Engineer: How does a small protein hold on to a surface crowded with carboxylates? That is the problem at this helical site on an HdeA/HdeB family protein from Betaproteobacteria.

The target sequence is: MKIVQTLFAVALLASGANAMAQKACSAGDEANASKAIDRIVSWAVLNATWKTYGHCDKGAVDDQFTEAVMRMMVDWKDAKQLAEAMKKDSEYSAFIFKHIKSPAAKDDLDDVHSRARTVCPKGYEDWCKTIADAAVPPREPPPAAPPAELKSLPPVTAPPEKK

The starting 85-residue minibinder is: MDEEEEREEDRRRLEALQAEFRAFVEAGREVEARGGVSPELSARFEREQAELEAALAAGDMPRLPYRLEFLPERLRRTLEKMRGE

This is the structural model for those sequences.
């Protein structure tokens, strides 16, 4: 008898920053992550929240993390703290860039880009460039003009049907 | 800590946020009525209005989420951009 079972050699030895993703995110973790993310008011708390709940960074929690990252980025308070934390921890750096590049970040990109270009901390110009380069809106068409919002008369509306 | 005092303070904060939201809606409508606001900024303002309105309507007490301190600021920044157009 010779049935050769092809060994399914899954290269499970993924290089890179996979340690966070291998931890299970329970329903309790997900609920606790959501509460913790809502309370992020500083770079230190963002970093600590990521260390505790970064393994939950998917689905609805991913969008919640994106909102928190972007509100902190738009505020730009103490941006050099973020730069130093990202420099020390490449997994954290990847987490930050993931959320800047998320579709859910799109409405904040212009403000973050402006912060990085006009309020760059002295000595952090290379870091600021990486932030500004990441905060470029994707090449999407502008959102369709909303329908006439007012009862009176809408402004001139482009023909609703495009092509 | 007196639970009743804490609830009363949360109610006052929520009422203040609702008043601020109504003021933003009025200001945005006035700016749009003058013309010159890009469709992209109008759509963004509408999305941010809807997000803040939904957060206010959830009305979770006794503690307002910290994001309710940031959502009005985002809406204000968008209104400022609309006024500069």
């Amino acid at each position: 008898m010779k049935i050769v079972q092809t060994l399914f050699a899954v290269a499970l030895l993924a290089s890179g920053a996979n340690a966070m993703a291998q931890k299970a995110c329970s329903a309790g973790d997900e609920a606790n992550a959501s509460k913790a993310i809502d309370r992020i008011v500083s770079w230190a708390v963002l970093n600590a929240t990521w260390k505790t709940y970064g393994h939950c960074d998917k689905g609805a929690v991913d969008d919640q993390f994106t909102e928190a990252v972007m509100r902190m980025m738009v505020d730009w308070k103490d941006a050099k703290q973020l730069a130093e934390a990202m420099k020390k921890d490449s997994e954290y750096s990847a987490f930050i860039f993931k959320h800047i590049k998320s579709p859910a970040a799109k409405d904040d990109l212009d403000d973050v880009h402006s912060r990085a270009r006009t309020v760059c901390p002295k000595g952090y110009e290379d870091w600021c460039k990486t932030i500004a380069d990441a905060a470029v809106p994707p090449r999407e068409p502008p959102p369709a003009a909303p329908p006439a919002e007012l009862k009176s008369l809408p402004p001139v509306t482009a023909p609703p049907e495009k092509k | 800590m007196d639970e009743e005092e804490e609830r009363e303070e949360d109610r006052r904060r929520l009422e203040a946020l609702q008043a601020e939201f109504r003021a933003f809606v009025e200001a945005g409508r006035e700016v749009e009525a003058r013309g010159g606001v890009s469709p992209e900024l109008s759509a963004r303002f509408e999305r941010e209005q809807a997000e803040l309105e939904a957060a206010l309507a959830a009305g979770d007490m006794p503690r307002l989420p910290y994001r309710l301190e940031f959502l009005p600021e985002r809406l204000r920044r968008t209104l400022e951009k609309m006024r500069g157009e």

Analyst: Acidic side chains invite salt bridges but can repel a binder's own acids. The binder faces them with its second and third helices. Every structure and outcome here is computed, and none is measured.

Engineer: How does a mutant with E32R, E48N, Y66P and P72L compare with the start?

Analyst: It probably outperforms it by a wide margin, and becomes the current lead. The binder's Glu48 sits near the target's Asp107, and Asn48 replaces that like-charge pairing with a hydrogen bond. On helix 3, Tyr66 lies against the target's Asp38 and Val41, while Pro66 keeps only Val41. Positions 32 and 72 make no lasting contact. Relieved repulsion may help, but the changes share the credit.

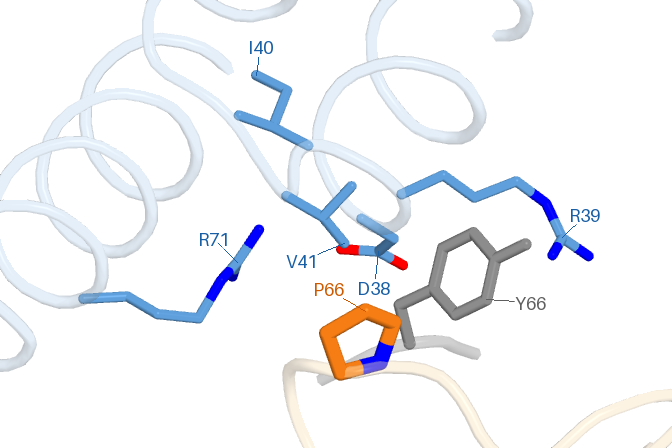
Y66P near the target's Asp38 and Val41, with the old side chain gray, the new one orange and target residues blue. Only one of the repeated predictions is pictured each time, with dashes for its possible hydrogen bonds; the text follows the consensus of the predictions, so the two can differ.

Engineer: Is E51K likely to harm binding?

Analyst: Yes, likely very harmful. Glu51 on helix 2 lies near the target's Glu67, so lysine looks like a natural partner, yet the mutant has no reliable docked position. The contacts don't explain why.

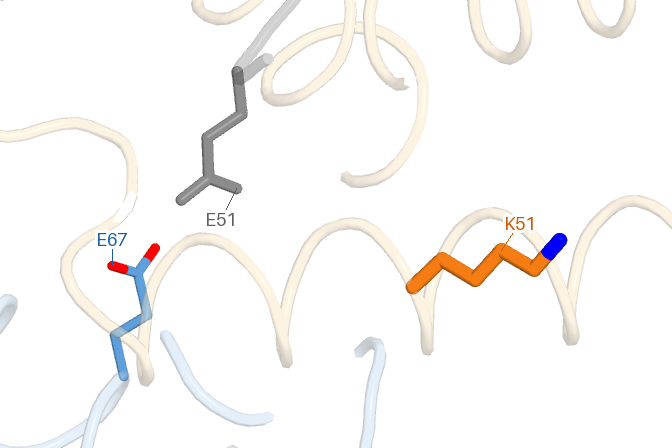
E51K overlaid on the earlier pose, beside the target's Glu67.

Engineer: Is the F70I mutant going to bind worse?

Analyst: Yes, much worse, by prediction. Phe70 on helix 3 rests against the target's Glu67 and Arg71, and with isoleucine the placement becomes uncertain. A flat ring may cover those long side chains better than a short, branched group.

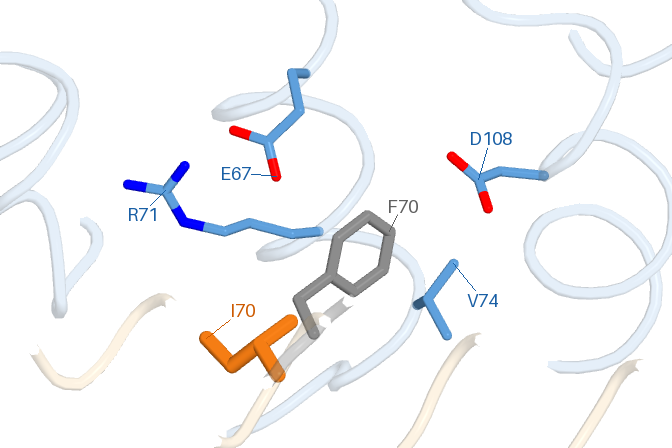
F70I among the target's Glu67, Arg71, Val74 and Asp108.

Engineer: Would K81A be a gain or a loss?

Analyst: A large predicted loss. Lys81, late in helix 3, forms a salt bridge with the target's Asp111. Alanine has neither the charge nor the reach, which probably explains the cost.

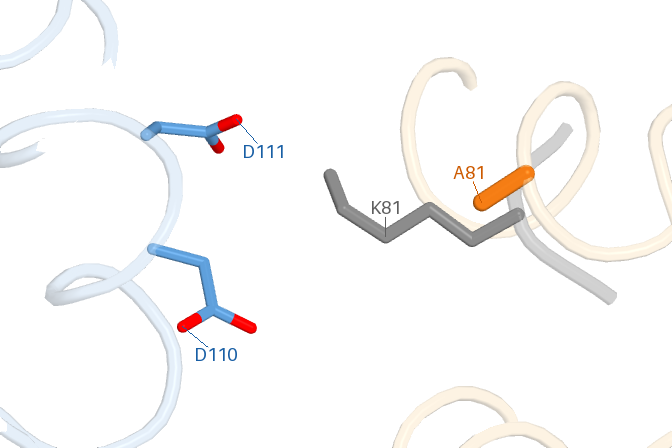
K81A near the target's Asp110 and Asp111.

Engineer: What does L71F do to binding?

Analyst: It is expected to impair it severely. The binder's Leu71 only grazes the target's Glu67, yet phenylalanine leaves no dependable pose. The ring might disturb the binder's own packing, though the contacts can't show that.

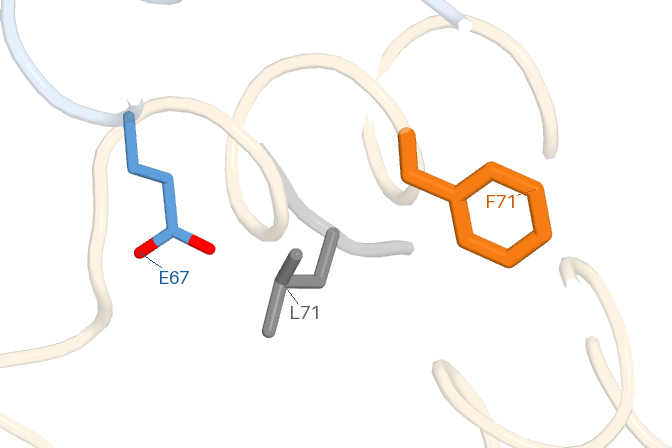
L71F overlaid on the earlier pose, near the target's Glu67.

Engineer: Do P66G and R67K together damage binding?

Analyst: They do; predicted binding suffers greatly. Gly66 gives up proline's contact with the target's Val41 and just brushes its Arg71. The binder's Arg67 forms a salt bridge with the target's Glu67, whereas Lys67 still touches it but pairs with Asp38. Added flexibility or the switched partner could be responsible.

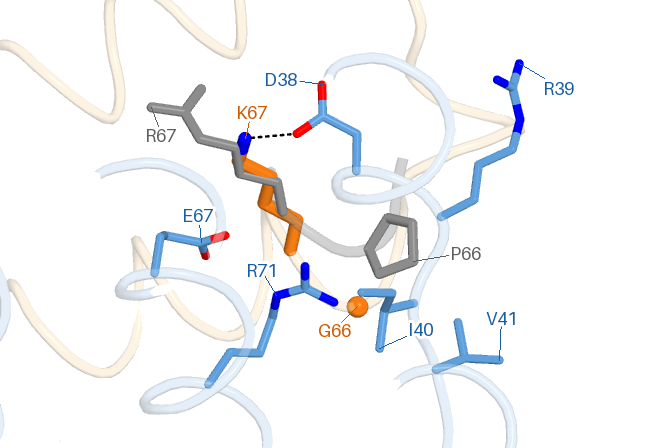
P66G and R67K with the target's Asp38, Val41, Glu67 and Arg71.

Engineer: How do E51R and R67H fare against the current lead?

Analyst: They probably underperform it badly, and no credible pose emerges. Histidine is shorter than Arg67 and mostly neutral, a poor substitute in the bridge to the target's Glu67. But Arg51 repeats the charge reversal tried with lysine, so either change could be the cause.

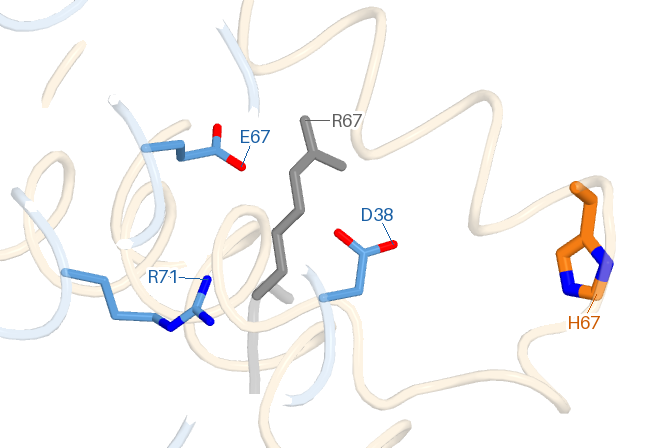
R67H overlaid on the earlier pose, with the target's Asp38, Glu67 and Arg71.

Engineer: Is R47K likely to be harmful?

Analyst: Yes, likely by a lot. Arg47 on helix 2 pairs with the target's Asp107 and lies along its Lys106 despite their like charges. Lys47 keeps the salt bridge but loses the Lys106 contact. That suggests arginine's broad guanidinium group supplies useful packing as well as charge.

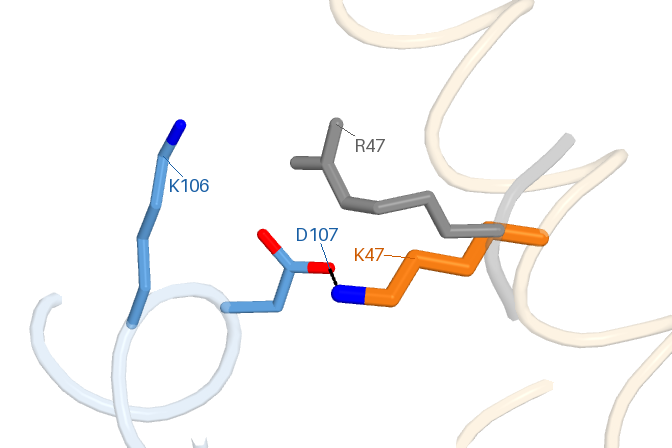
R47K beside the target's Lys106 and Asp107.

Engineer: Will R44A bind worse?

Analyst: Yes, far worse in the prediction. Arg44 on helix 2 leans on the target's Asp107 and bridges to Asp110. Alanine loses the bridge and scarcely reaches Asp107. A new contact between the binder's Phe70 and the target's Val74 apparently cannot compensate.

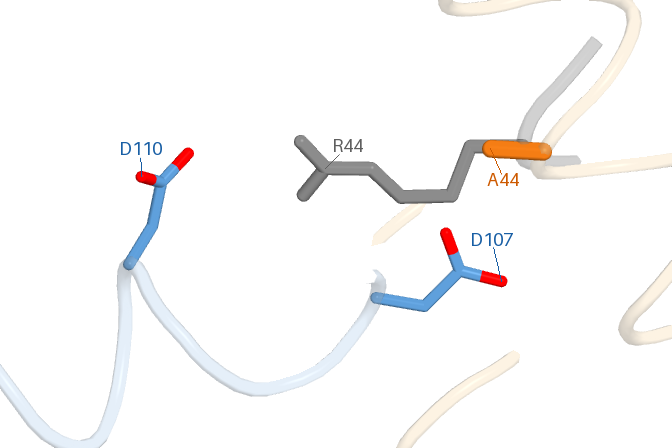
R44A near the target's Asp107 and Asp110.

Engineer: Are A23E, R47A, E51A and R76F together a gain or a loss?

Analyst: A heavy computed loss. Ala47 gives up the target's Lys106 and Asp107, and the binder's Arg44 and Lys81 lose their bridges to Asp110 and Asp111. Ala51 no longer puts an acid near the target's Glu67, and positions 23 and 76 stay off the interface. Losing Arg47 is a plausible cause, though not isolated here.

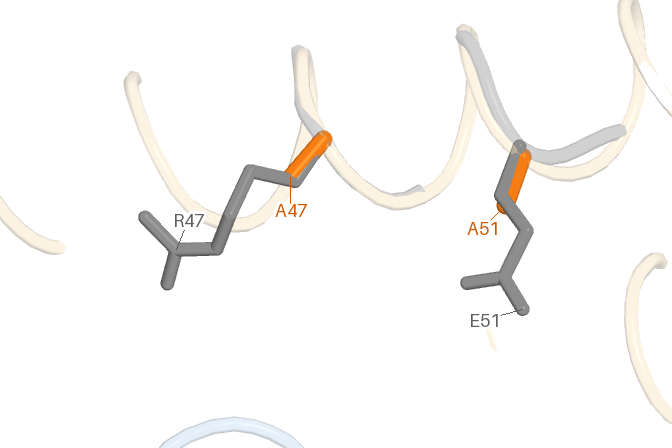
R47A and E51A, with the old binder overlaid on the new pose and no target residue close enough to draw.

Engineer: What does E6R do?

Analyst: It is predicted to enhance binding, and joins the current lead. Position 6 on helix 1 has no stable target contact either way. The pose shifts, however: the binder's Arg63 meets the target's Gln64, and its Arg74 hydrogen-bonds to the backbone of the target's Ala104. A less negative binder may suit this acidic site, but that is an inference.

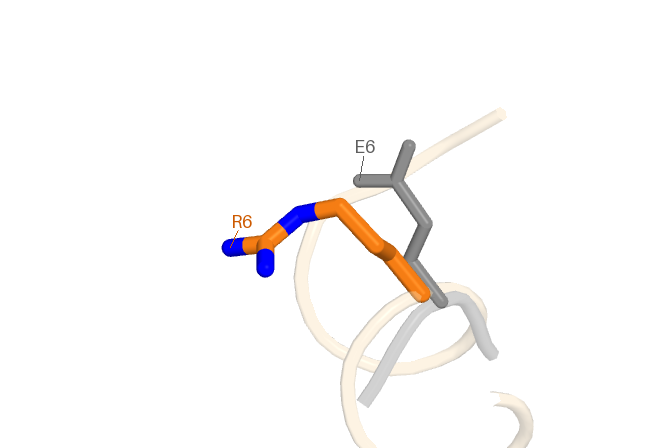
E6R, with the old binder overlaid on the new pose and no target residue close enough to draw.

Engineer: Do F21L and N48L damage binding?

Analyst: They do; modelled binding suffers badly, with no trustworthy pose. In the current lead Asn48 only skims the target's Asp107, but leucine would put a greasy group beside that carboxylate. Phe21 on helix 1 is off the interface and might support the fold. The effects can't be separated.

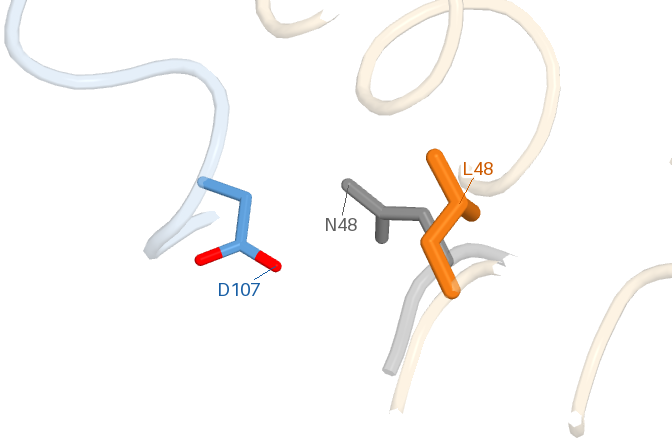
N48L overlaid on the earlier pose, beside the target's Asp107.

Engineer: How does R47A with K81R compare?

Analyst: It probably falls far short of the current lead, and its docking is unresolved. Alanine removes the side chain that meets the target's Lys106 and Asp107. Arg81 keeps the charge that pairs with Asp111 but offers no rescue; its effect alone is unknown.

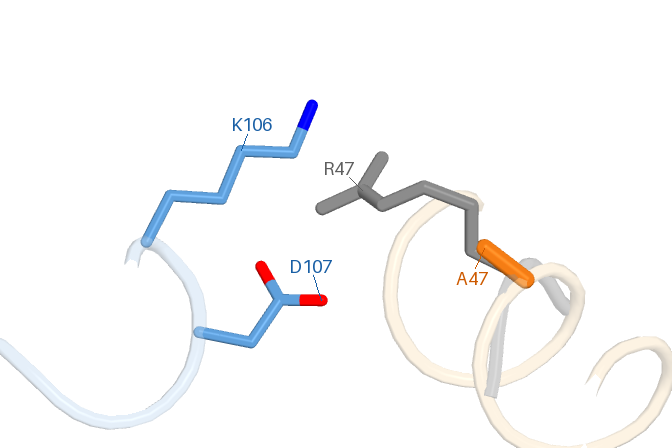
R47A overlaid on the earlier pose, with the target's Lys106 and Asp107.

Engineer: Are P39F, Q49N, R63E and K81H likely to be harmful together?

Analyst: Yes, likely very harmful. The binder's Arg63 bridges to the target's Asp38 and Glu67, and Lys81 to Asp111. Glu63 and His81 hold none of these, and the pose moves. Positions 39 and 49 on helix 2 make no persistent contact. Losing positive charge at both ends of helix 3 is a reasonable explanation.

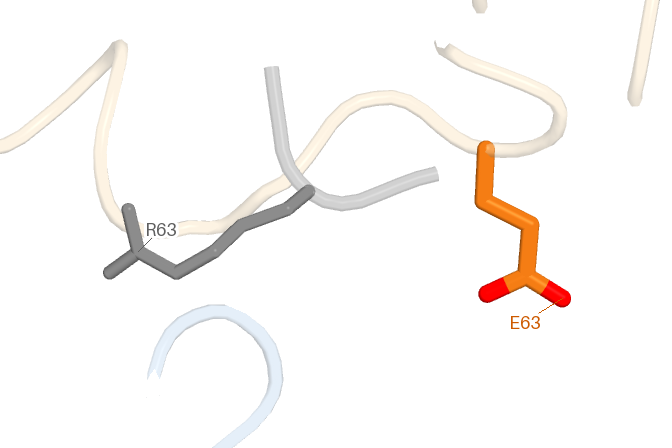
R63E, with the old binder overlaid on the new pose and no target residue close enough to draw.

Engineer: Is P66Y going to bind worse?

Analyst: Yes, it is predicted to be worse. Pro66 now rests on the target's Asp38, while tyrosine reaches its Arg39, Val41 and Arg71. The pose shifts, costing the binder's Arg63 its hold on Asp38 and Gln64, and its Arg74 the bond to Ala104. The bulky ring seems to gain local contact at the expense of the wider fit.

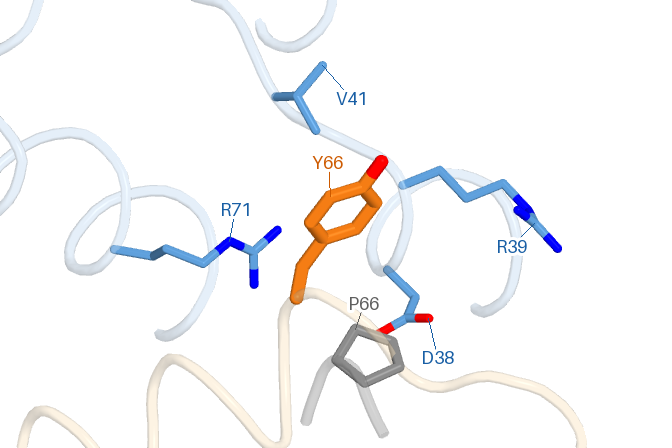
P66Y, with the old binder overlaid on the new pose, near the target's Asp38, Arg39, Val41 and Arg71.

Engineer: Would R44K, E53D, F70Y and R77M be a gain or a loss?

Analyst: A large expected loss, with no convincing pose. Methionine cannot reproduce the salt bridges from the binder's Arg77 to the target's Asp108 and Asp111. Lys44 shortens the side chain pairing with Asp107 and Asp110, and Tyr70 adds a hydroxyl to the ring lying on the target's Glu67 and Arg71. Position 53 is off the interface. No single change can be blamed.

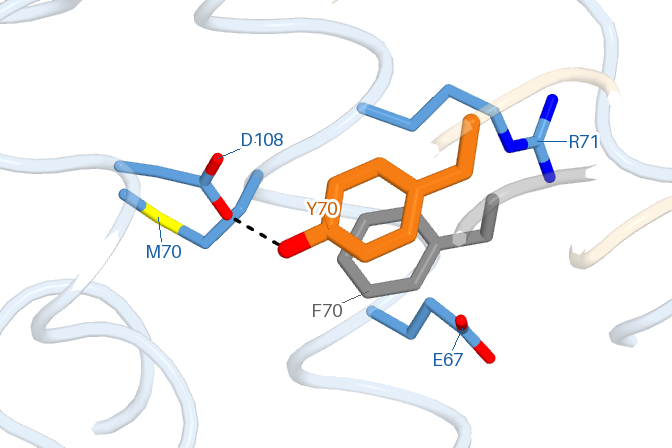
F70Y among the target's Glu67, Met70, Arg71 and Asp108.

Engineer: What do D2S and E73S do?

Analyst: They enhance predicted binding, and both enter the current lead. Neither position 2, in the opening loop, nor 73, on helix 3, holds a target contact before or after, but the binder's Phe70 now also touches the target's Met70. Both changes remove an acid, so reduced long-range repulsion may contribute.

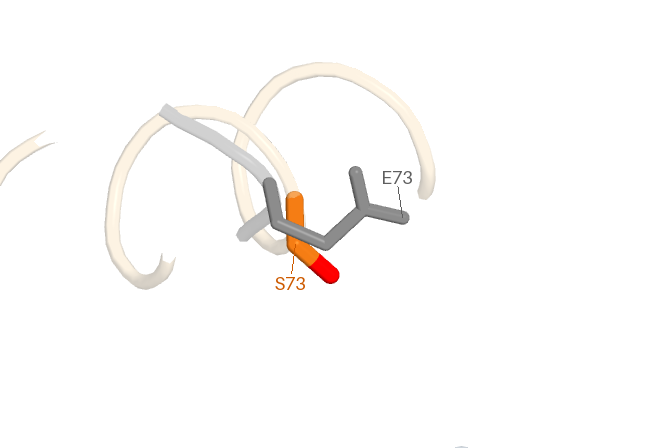
E73S, with no target residue close enough to draw.

Engineer: Do R47M, F70L, R74I and R77D damage binding?

Analyst: They do; it is predicted to suffer severely, and the binder has no secure placement. The changes remove the arginines pairing with the target's Asp107, Asp108 and Asp111, put an acid in place of one, and take away the ring on its Glu67, Met70 and Arg71. Any of these could contribute.

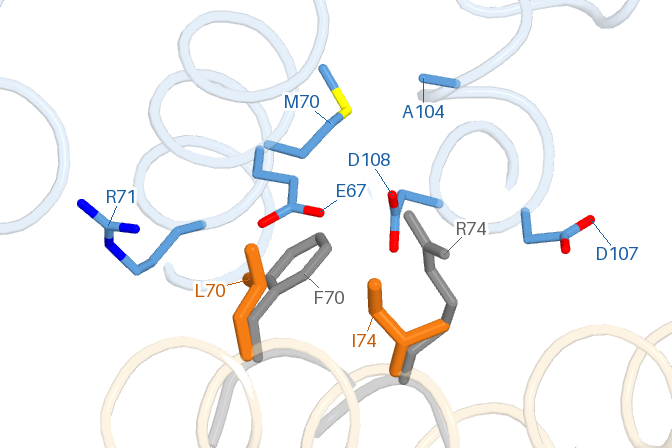
F70L and R74I overlaid on the earlier pose, with the target's Glu67, Met70, Arg71, Ala104, Asp107 and Asp108.

Engineer: Which design comes out best overall?

Analyst: The one carrying D2S, E6R, E32R, E48N, Y66P, P72L and E73S. It is predicted to bind far better than the start, with a confidently modelled interface.

Its sequence is: MSEEERREEDRRRLEALQAEFRAFVEAGREVRARGGVSPELSARFERNQAELEAALAAGDMPRLPPRLEFLLSRLRRTLEKMRGE

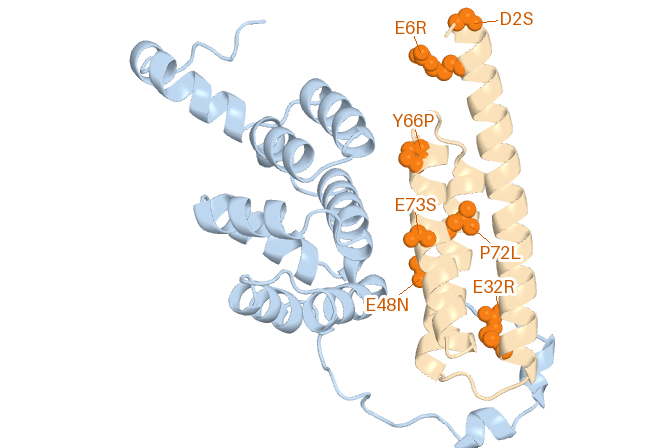
The final complex, with the target pale blue, the binder pale orange and side chains that differ from the start as orange spheres.

Engineer: So what does this target want from a binder?

Analyst: The predictions favor long, positive side chains facing its acids. The binder's Arg44, Arg47, Arg74, Arg77 and Lys81 cover the target's Asp107, Asp108, Asp110 and Asp111, while Arg63 and Arg67 meet its Asp38 and Glu67. Single changes support positions 44, 47 and 81 most directly, and at 47 even lysine falls short.

Around those, they favor phenylalanine at binder position 70, compact proline at 66, leucine over phenylalanine at 71, and probably neutral, polar asparagine at 48. Fewer acids away from the interface also seem helpful. They disfavor trimming the basic side chains, adding bulk at 66 or 71, and making Glu51 positive, however inviting the nearby target acid looks.